# A minibinder against a Flagellimonas DUF2846 protein

The starting design is a 91-residue minibinder whose four helices and short strand sit against a DUF2846 domain-containing protein from unclassified Flagellimonas.

Target sequence: MKTTLITFCITLSLLGNTHLSANNGGIDPIQNARVYVYRPANLVGFAWVFNLKLNGEKYAKIRNGKYFVLSLKPGKTTFGIKKKEVTIDLEAGKTYYLRSFIQQGFYIGKLDLVEVTAPFAEQEFARKPMKLVAKE

Starting design: SEKIEQVRVIVQGFRKMAKEHPKEAKEYVKDLRKALKEIREGKDPDKIAKKFSKKTLPKIKKLAGEDDVEPDDDPELMVEFLILFEKVLDQ

Predicted starting complex, target first:
């Protein structure tokens, strides 16, 4: 029982720590940020594709029950769908998660886009797997 | 089930729209029942679902004044939705 639990925790730690082991304490080469954009499966609004905007420009399509991963240069970046915007100062090598969803009813309803924490997104992926697709 | 509860939310919103736009609501139900009738008669469900997405959903988009979304192409899910919508509506 203890051995099984310790092995599970060690495995997760090694996967999580692999990127951090090479720290020289100084200026690292610039690398892109990773941004997961995901939309949990829901019949409310399922019939509609959302248009993700990047800095005000149409950039990608967000489909029900799917996710994609963006590789973006560091810096202030504004993500939007319709009237909802999220601005993130993207840091090199860091990973971010954007949740897209619809909150209401029969009409198209209220489209929403929010930044969520890694633990929250991981729980949603585990509970209800989403399909990875290429950015459209 | 979760899917039935989701469809109940949708039908509730539909009934609200139907009070404000009764003509458009009648057209939507007519289109939906026609699509399901054709599927029961053995016509290709994927083709029928795509026709509903192309012809009927834009009317709802236009009625809502929404220009920043597009219909999705998921005919299997659309067929499932149409079936559940009719069931909940007829309750």
């Amino acid at each position: 029982m203890k051995t099984t639990l310790i092995t599970f925790c060690i495995t997760l730690s090694l996967l999580g720590n692999t990127h951090l082991s090479a720290n020289n304490g100084g200026i690292d080469p610039i690398q892109n940020a990773r941004v997961y954009v995901y939309r949990p499966a829901n019949l409310v609004g399922f019939a509609w594709v959302f248009n993700l905007k990047l800095n005000g420009e149409k950039y990608a399509k967000i489909r029900n029950g799917k996710y994609f991963v963006l590789s973006l240069k560091p810096g202030k970046t504004t993500f939007g769908i319709k009237k909802k915007e999220v601005t993130i100062d993207l840091e090199a090598g860091k990973t971010y998660y954007l949740r897209s969803f619809i909150q209401q009813g029969f009409y198209i309803g209220k489209l929403d886009l929010v930044e969520v924490t890694a633990p929250f997104a991981e729980q949603e992926f585990a509970r209800k797997p989403m399909k990875l697709v290429a950015k459209e | 089930s979760e899917k039935i509860e989701q469809v109940r939310v949708i039908v509730q919103g539909f009934r609200k729209m139907a009070k404000e736009h009764p003509k458009e609501a009648k057209e939507y139900v007519k289109d939906l029942r026609k699509a399901l009738k054709e599927i029961r008669e053995g016509k290709d469900p994927d083709k029928i679902a795509k026709k509903f997405s192309k012809k009927t959903l834009p009317k709802i988009k236009k009625l809502a004044g929404e220009d920043d979304v597009e219909p999705d192409d998921d005919p299997e899910l659309m067929v499932e939705f149409l079936i559940l919508f009719e069931k909940v509506l007829d309750q």

The binder's helices surround target Phe106, with helices 1 and 4 also covering the target loop bearing Leu43, Val44 and Phe46. The binder's strand pairs with target Val49 and, together with helix 3, rests against target Trp48.

All structures and binding outcomes here are computed estimates, not measurements. Each mutant is compared with the parent sequence, meaning the best design so far, and mutations always refer to the binder.

## Around the target's aromatic side chains

What does Gly13→Leu + Lys61→Trp + Ala64→Arg do?

Prediction: The calculation strongly disfavors it. Leu13 reaches target Gly105 and Arg64 adds target Ile108, but position 61 gives up Ile108. Binder Gln6 and Phe85 also lose packing against target Asn42 and Phe106, respectively.

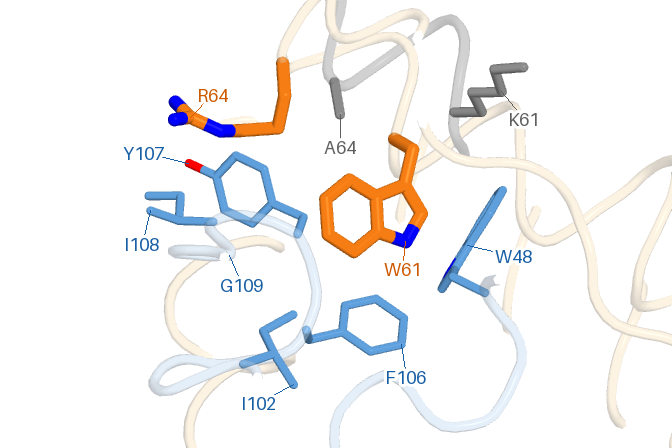
Ala64→Arg and Lys61→Trp near target Trp48, Tyr107 and Ile108, with old side chains gray, new ones orange and target residues blue. The close-ups each come from a single predicted structure, whose polar contacts are dashed; the description keeps to bonds found in a majority of the models.

How does His21→Met + Asp72→Phe + Phe85→Trp fare?

Prediction: It underperforms badly in silico, with no reliable bound arrangement. Phenylalanine cannot reproduce Asp72's salt bridge to target Arg63, which is one possible cause.

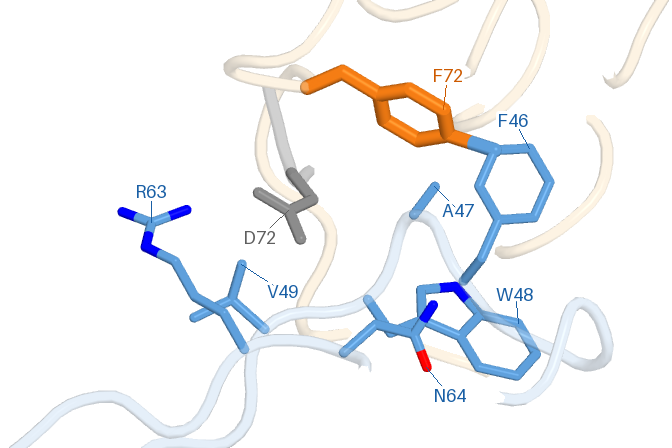
Asp72→Phe near target Ala47, Val49 and Arg63.

What follows from Leu57→Phe + Glu66→Asn + Asp73→Ser?

Prediction: This mutant is heavily disfavored, and its placement is uncertain. In the parent sequence, Leu57 touches target Trp48 and Glu66 pairs with target Lys82, so added bulk or lost charge could be responsible.

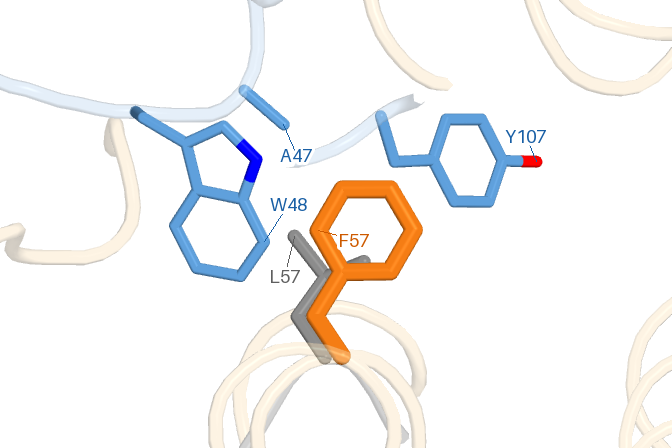
Leu57→Phe near target Ala47, Trp48 and Tyr107.

What about Phe14→Leu + Leu63→Val + Pro71→Asp?

Prediction: It falls far behind in silico and cannot be placed with confidence. The original residues meet target Phe106, Tyr107 and Trp48, respectively, and smaller or charged replacements may cover these rings poorly.

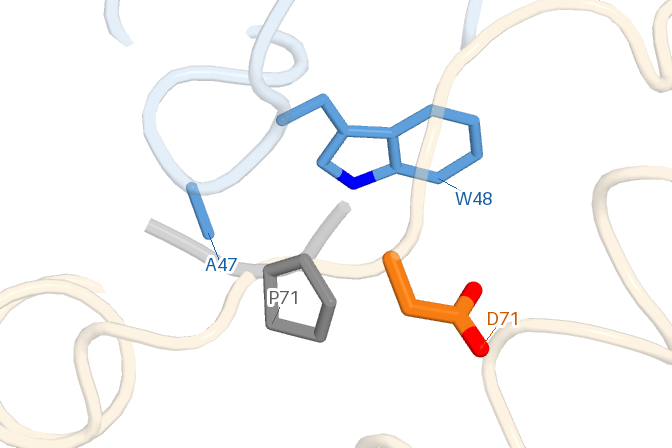
Pro71→Asp near target Ala47 and Trp48.

How does Lys61→Val + Asp73→Arg + Leu84→Val compare?

Prediction: It is strongly disfavored by the calculation. Val61 retains target Trp48 and Ile108, while position 84 loses only a glancing contact with target Leu43. Arg73 may be repelled by target Arg63, but the contacts offer no clear explanation.

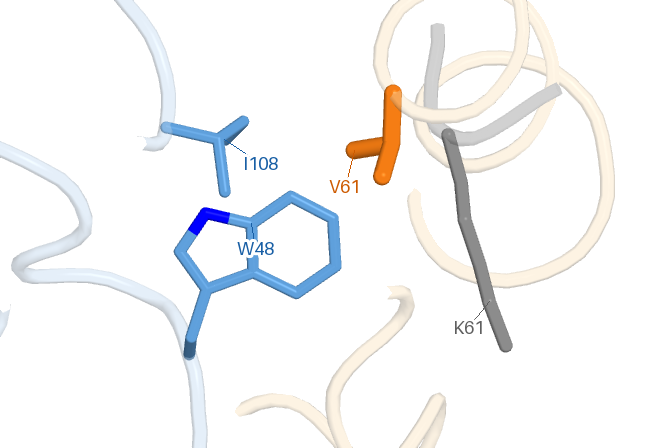
Lys61→Val near target Trp48 and Ile108, with the old binder laid onto the new pose.

## Helix 1 and the target loops

What does Ile10→Val do?

Prediction: It outperforms the parent sequence in silico and is carried forward. One carbon shorter, valine keeps target Val44 and Phe106 but no longer reaches Leu43. It may fit more easily between the loops, although the contacts alone do not explain the gain.

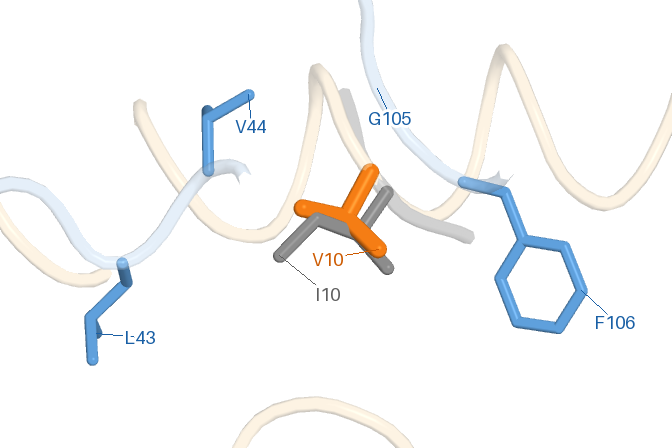
Ile10→Val near target Leu43, Val44 and Phe106.

How does Met17→Phe fare?

Prediction: The calculation finds little difference, so Met17 stays. The flexible methionine and the aromatic ring both lie against target Phe106 and Tyr107.

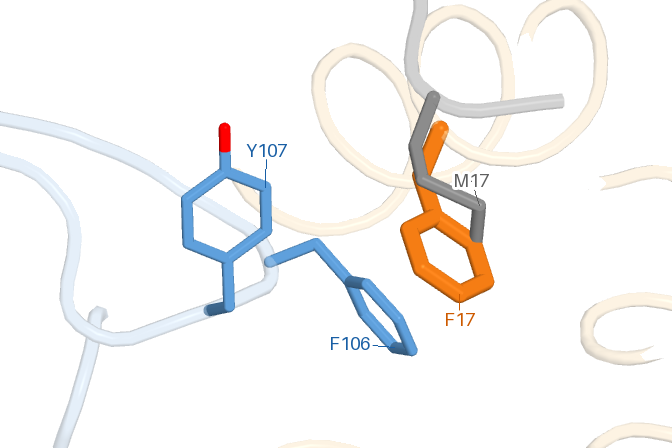
Met17→Phe near target Phe106 and Tyr107.

## The strand and surrounding helices

What follows from Tyr28→Ala + Pro71→Arg + Leu77→Ile?

Prediction: The calculation strongly disfavors it and yields no dependable complex. Alanine removes a ring that met target Phe106, arginine puts charge where proline met target Trp48, and isoleucine reshapes a partner of target Leu43 and Phe46. Any could contribute.

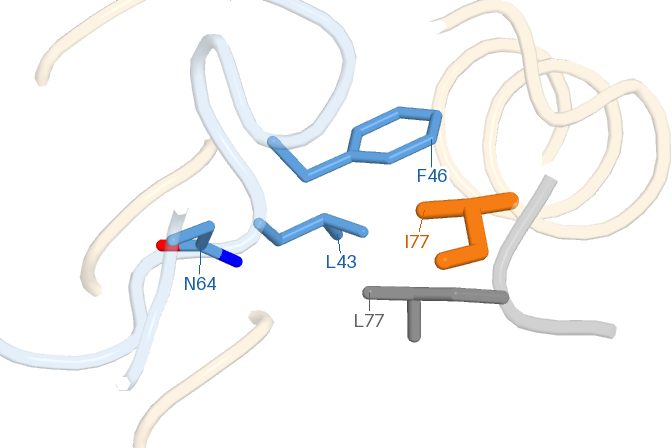
Leu77→Ile near target Leu43, Phe46 and Asn64.

What about Ile60→Phe + Glu70→Tyr + Phe81→Asn?

Prediction: It underperforms by a wide margin in silico, leaving its binding mode unresolved. Tyrosine cannot keep Glu70's salt bridge to target Lys61, and polar asparagine seems a poor substitute for Phe81 against target Phe46.

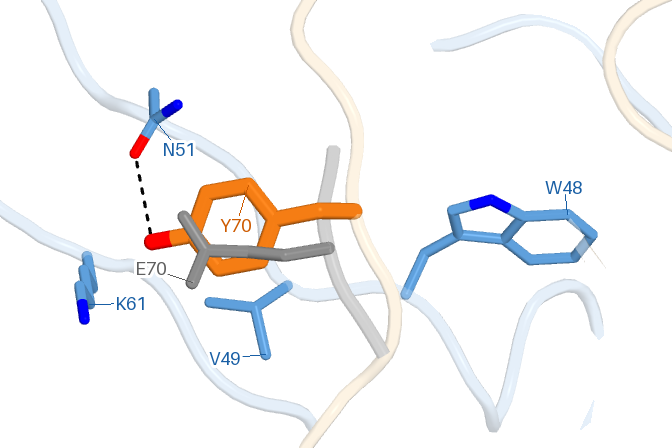
Glu70→Tyr near target Val49, Asn51 and Lys61.

How does Gly13→Met + Val69→Met + Met78→Ile compare?

Prediction: It is heavily disfavored by the calculation. Met69 adds target Phe50 and Leu111, and Met13 reaches target Gln104, Tyr107 and Ile108. However, binder Val10, Phe14 and Met17 all lose target Phe106, suggesting that the new packing comes at the expense of that ring's pocket.

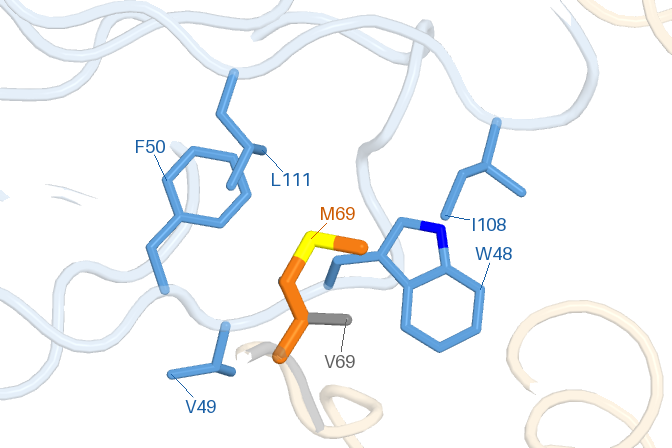
Val69→Met near target Trp48, Phe50, Ile108 and Leu111.

What does Tyr28→Phe do?

Prediction: It underperforms sharply in silico. The ring still meets target Phe106, and binder Asp73 even gains a salt bridge to target Arg63. The tyrosine hydroxyl appears to matter, but these contacts do not show why.

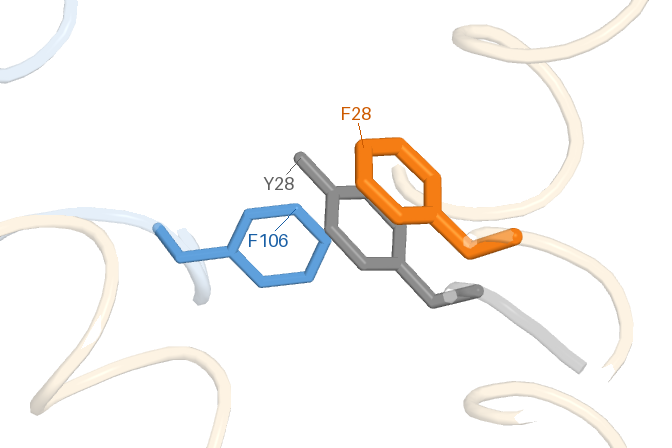
Tyr28→Phe near target Phe106.

What follows from Glu2→Arg + Ile60→Ala + Phe85→Gln?

Prediction: The calculation disfavors it. Position 2 trades a salt bridge with target Lys128 for a like charge near target Arg127. Position 60 shifts from target Phe106 to Tyr107, and helix 4 loses some packing on target Leu43 and Phe46. Both charge and fit may suffer.

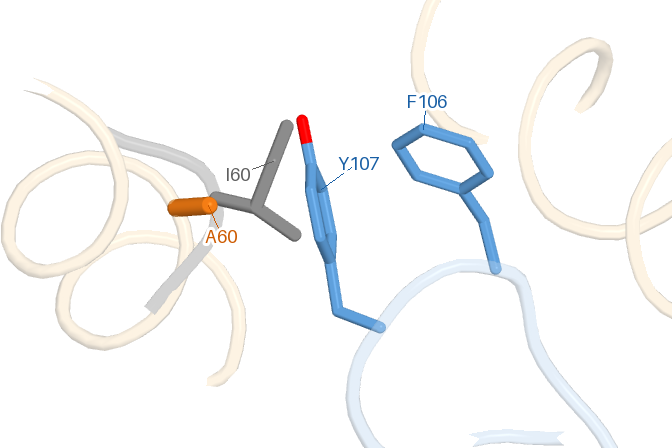
Ile60→Ala near target Phe106 and Tyr107.

## The target's Tyr107 and Phe46 loops

How does Met17→Phe + Ile48→Val + Thr56→Asn fare?

Prediction: Favored by the calculation, it becomes the parent sequence. Phe17 keeps target Phe106 and Tyr107, while Val48 and Asn56, like their predecessors, make no lasting target contact. Binder Glu20 and His21 gain hydrogen bonds to target Tyr107, and binder Leu57 reaches target Ala47. Since Phe17 alone was neutral, the other mutations may help indirectly, perhaps in concert with it.

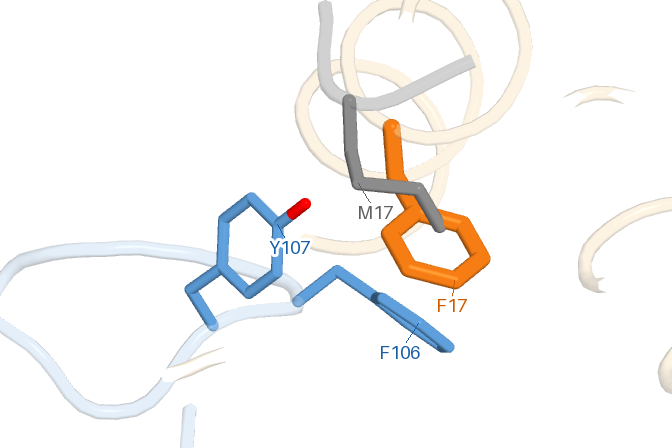
Met17→Phe beside target Phe106 and Tyr107.

What about Leu77→Phe?

Prediction: This mutant underperforms in silico. Leucine nestles against target Leu43 and Phe46, whereas phenylalanine only grazes them, suggesting that the flat ring fits poorly. Some contacts appear elsewhere, but binder Lys61 loses target Ile108.

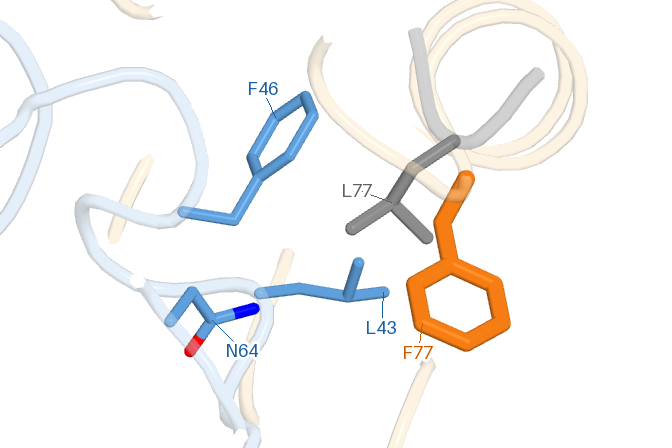
Leu77→Phe near target Leu43, Phe46 and Asn64.

How does Phe17→Tyr compare?

Prediction: The two are about level in silico, and Phe17 stays. Both rings meet target Phe106 and Tyr107, so the added hydroxyl seems tolerated.

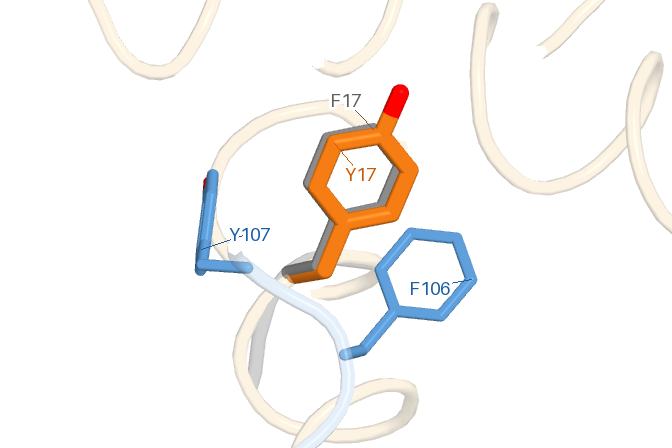
Phe17→Tyr near target Phe106 and Tyr107.

What does Phe17→Leu do?

Prediction: It is disfavored by the calculation. Leucine still touches target Phe106 and Tyr107, but binder Lys61 loses target Ile108. Because methionine earlier matched phenylalanine, leucine's shorter, branched shape is a likelier cause than the missing ring.

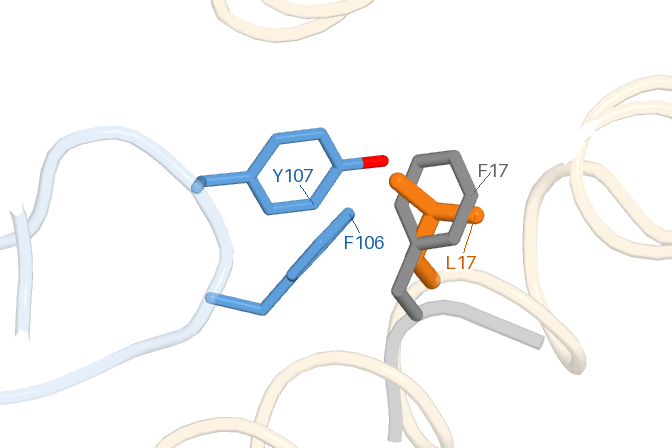
Phe17→Leu near target Phe106 and Tyr107.

## Along the target's strand edge

What follows from Phe17→Val + Asp72→Tyr + Met78→Val?

Prediction: It underperforms severely in silico. Tyr72 keeps the backbone hydrogen bond to target Ala47 and adds a hydrogen bond to target Lys66, but forfeits the salt bridge to target Arg63. Val17 loses target Phe106, and binder Glu20 releases target Tyr107. The cost cannot be assigned to one mutation.

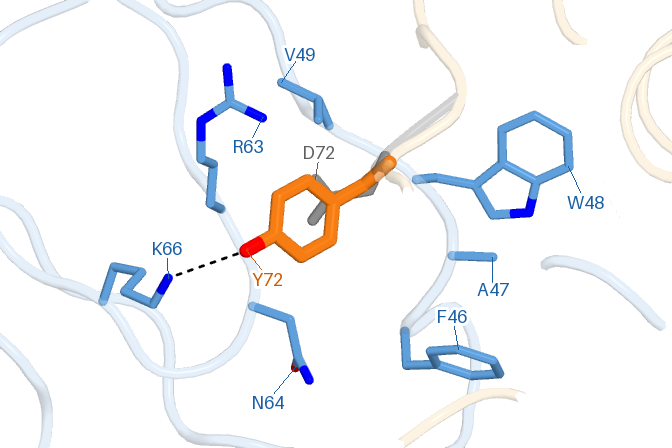
Asp72→Tyr near target Ala47, Val49, Arg63 and Lys66.

How does Phe14→Tyr + Glu70→Asp + Pro71→Ala fare?

Prediction: The calculation shows no clear preference, so the parent sequence stands. Tyr14 keeps target Phe106. Asp70 preserves backbone pairing with target Val49 and adds polar contacts with target Asn51 and Lys61, while Ala71 only brushes target Trp48. Gains and losses may cancel.

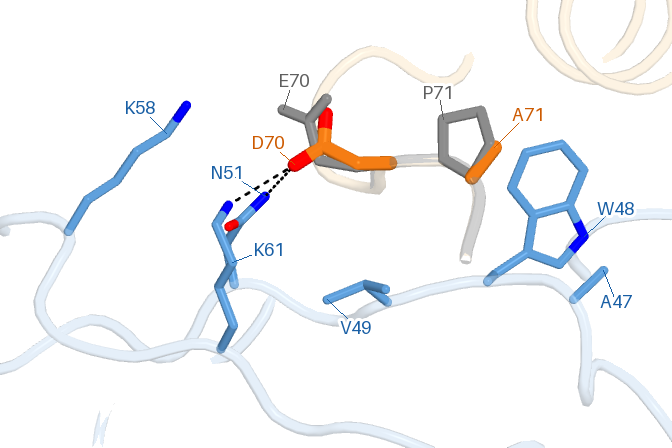
Glu70→Asp and Pro71→Ala near target Trp48, Val49, Asn51 and Lys61.

## The whole interface

The best design carries Ile10→Val + Met17→Phe + Ile48→Val + Thr56→Asn. It far outperforms the start in silico, and its interface is predicted with confidence.

Final design: SEKIEQVRVVVQGFRKFAKEHPKEAKEYVKDLRKALKEIREGKDPDKVAKKFSKKNLPKIKKLAGEDDVEPDDDPELMVEFLILFEKVLDQ

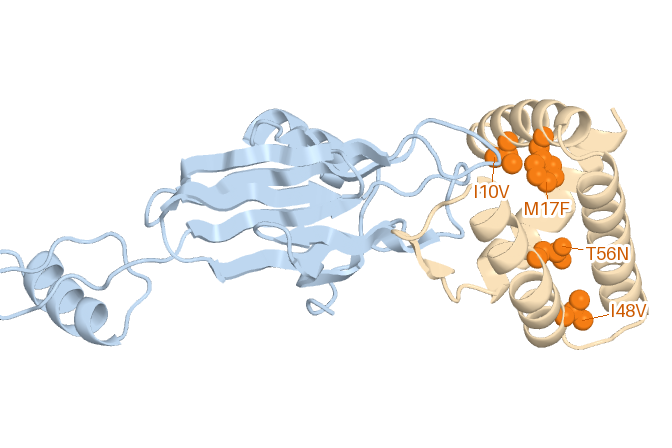
The final complex, with the target pale blue, the binder pale orange and side chains that differ from the start as orange spheres.

The predictions favor a closely fitted, largely nonpolar pocket for target Phe106: valine at binder position 10, an aromatic ring at 14, phenylalanine or tyrosine at 17, and tyrosine at 28, with Ile60 retained. At its rim, binder Glu20 and His21 offer hydrogen bonds to target Tyr107.

The favored designs also cover target Trp48 with binder Leu57, Lys61 and Val69, and target Phe46 with binder Leu77, Met78 and Phe81. They keep backbone pairing through binder positions 70 and 72, and acidic side chains at 2, 66, 68 and 72 facing target Lys128, Lys82, Lys53 and Arg63, respectively.

Single mutants argue against phenylalanine at binder positions 28 and 77 and leucine at 17. More tentatively, since those mutations came in groups, the predictions discourage bulk at position 13 and the removal of salt-bridging acids.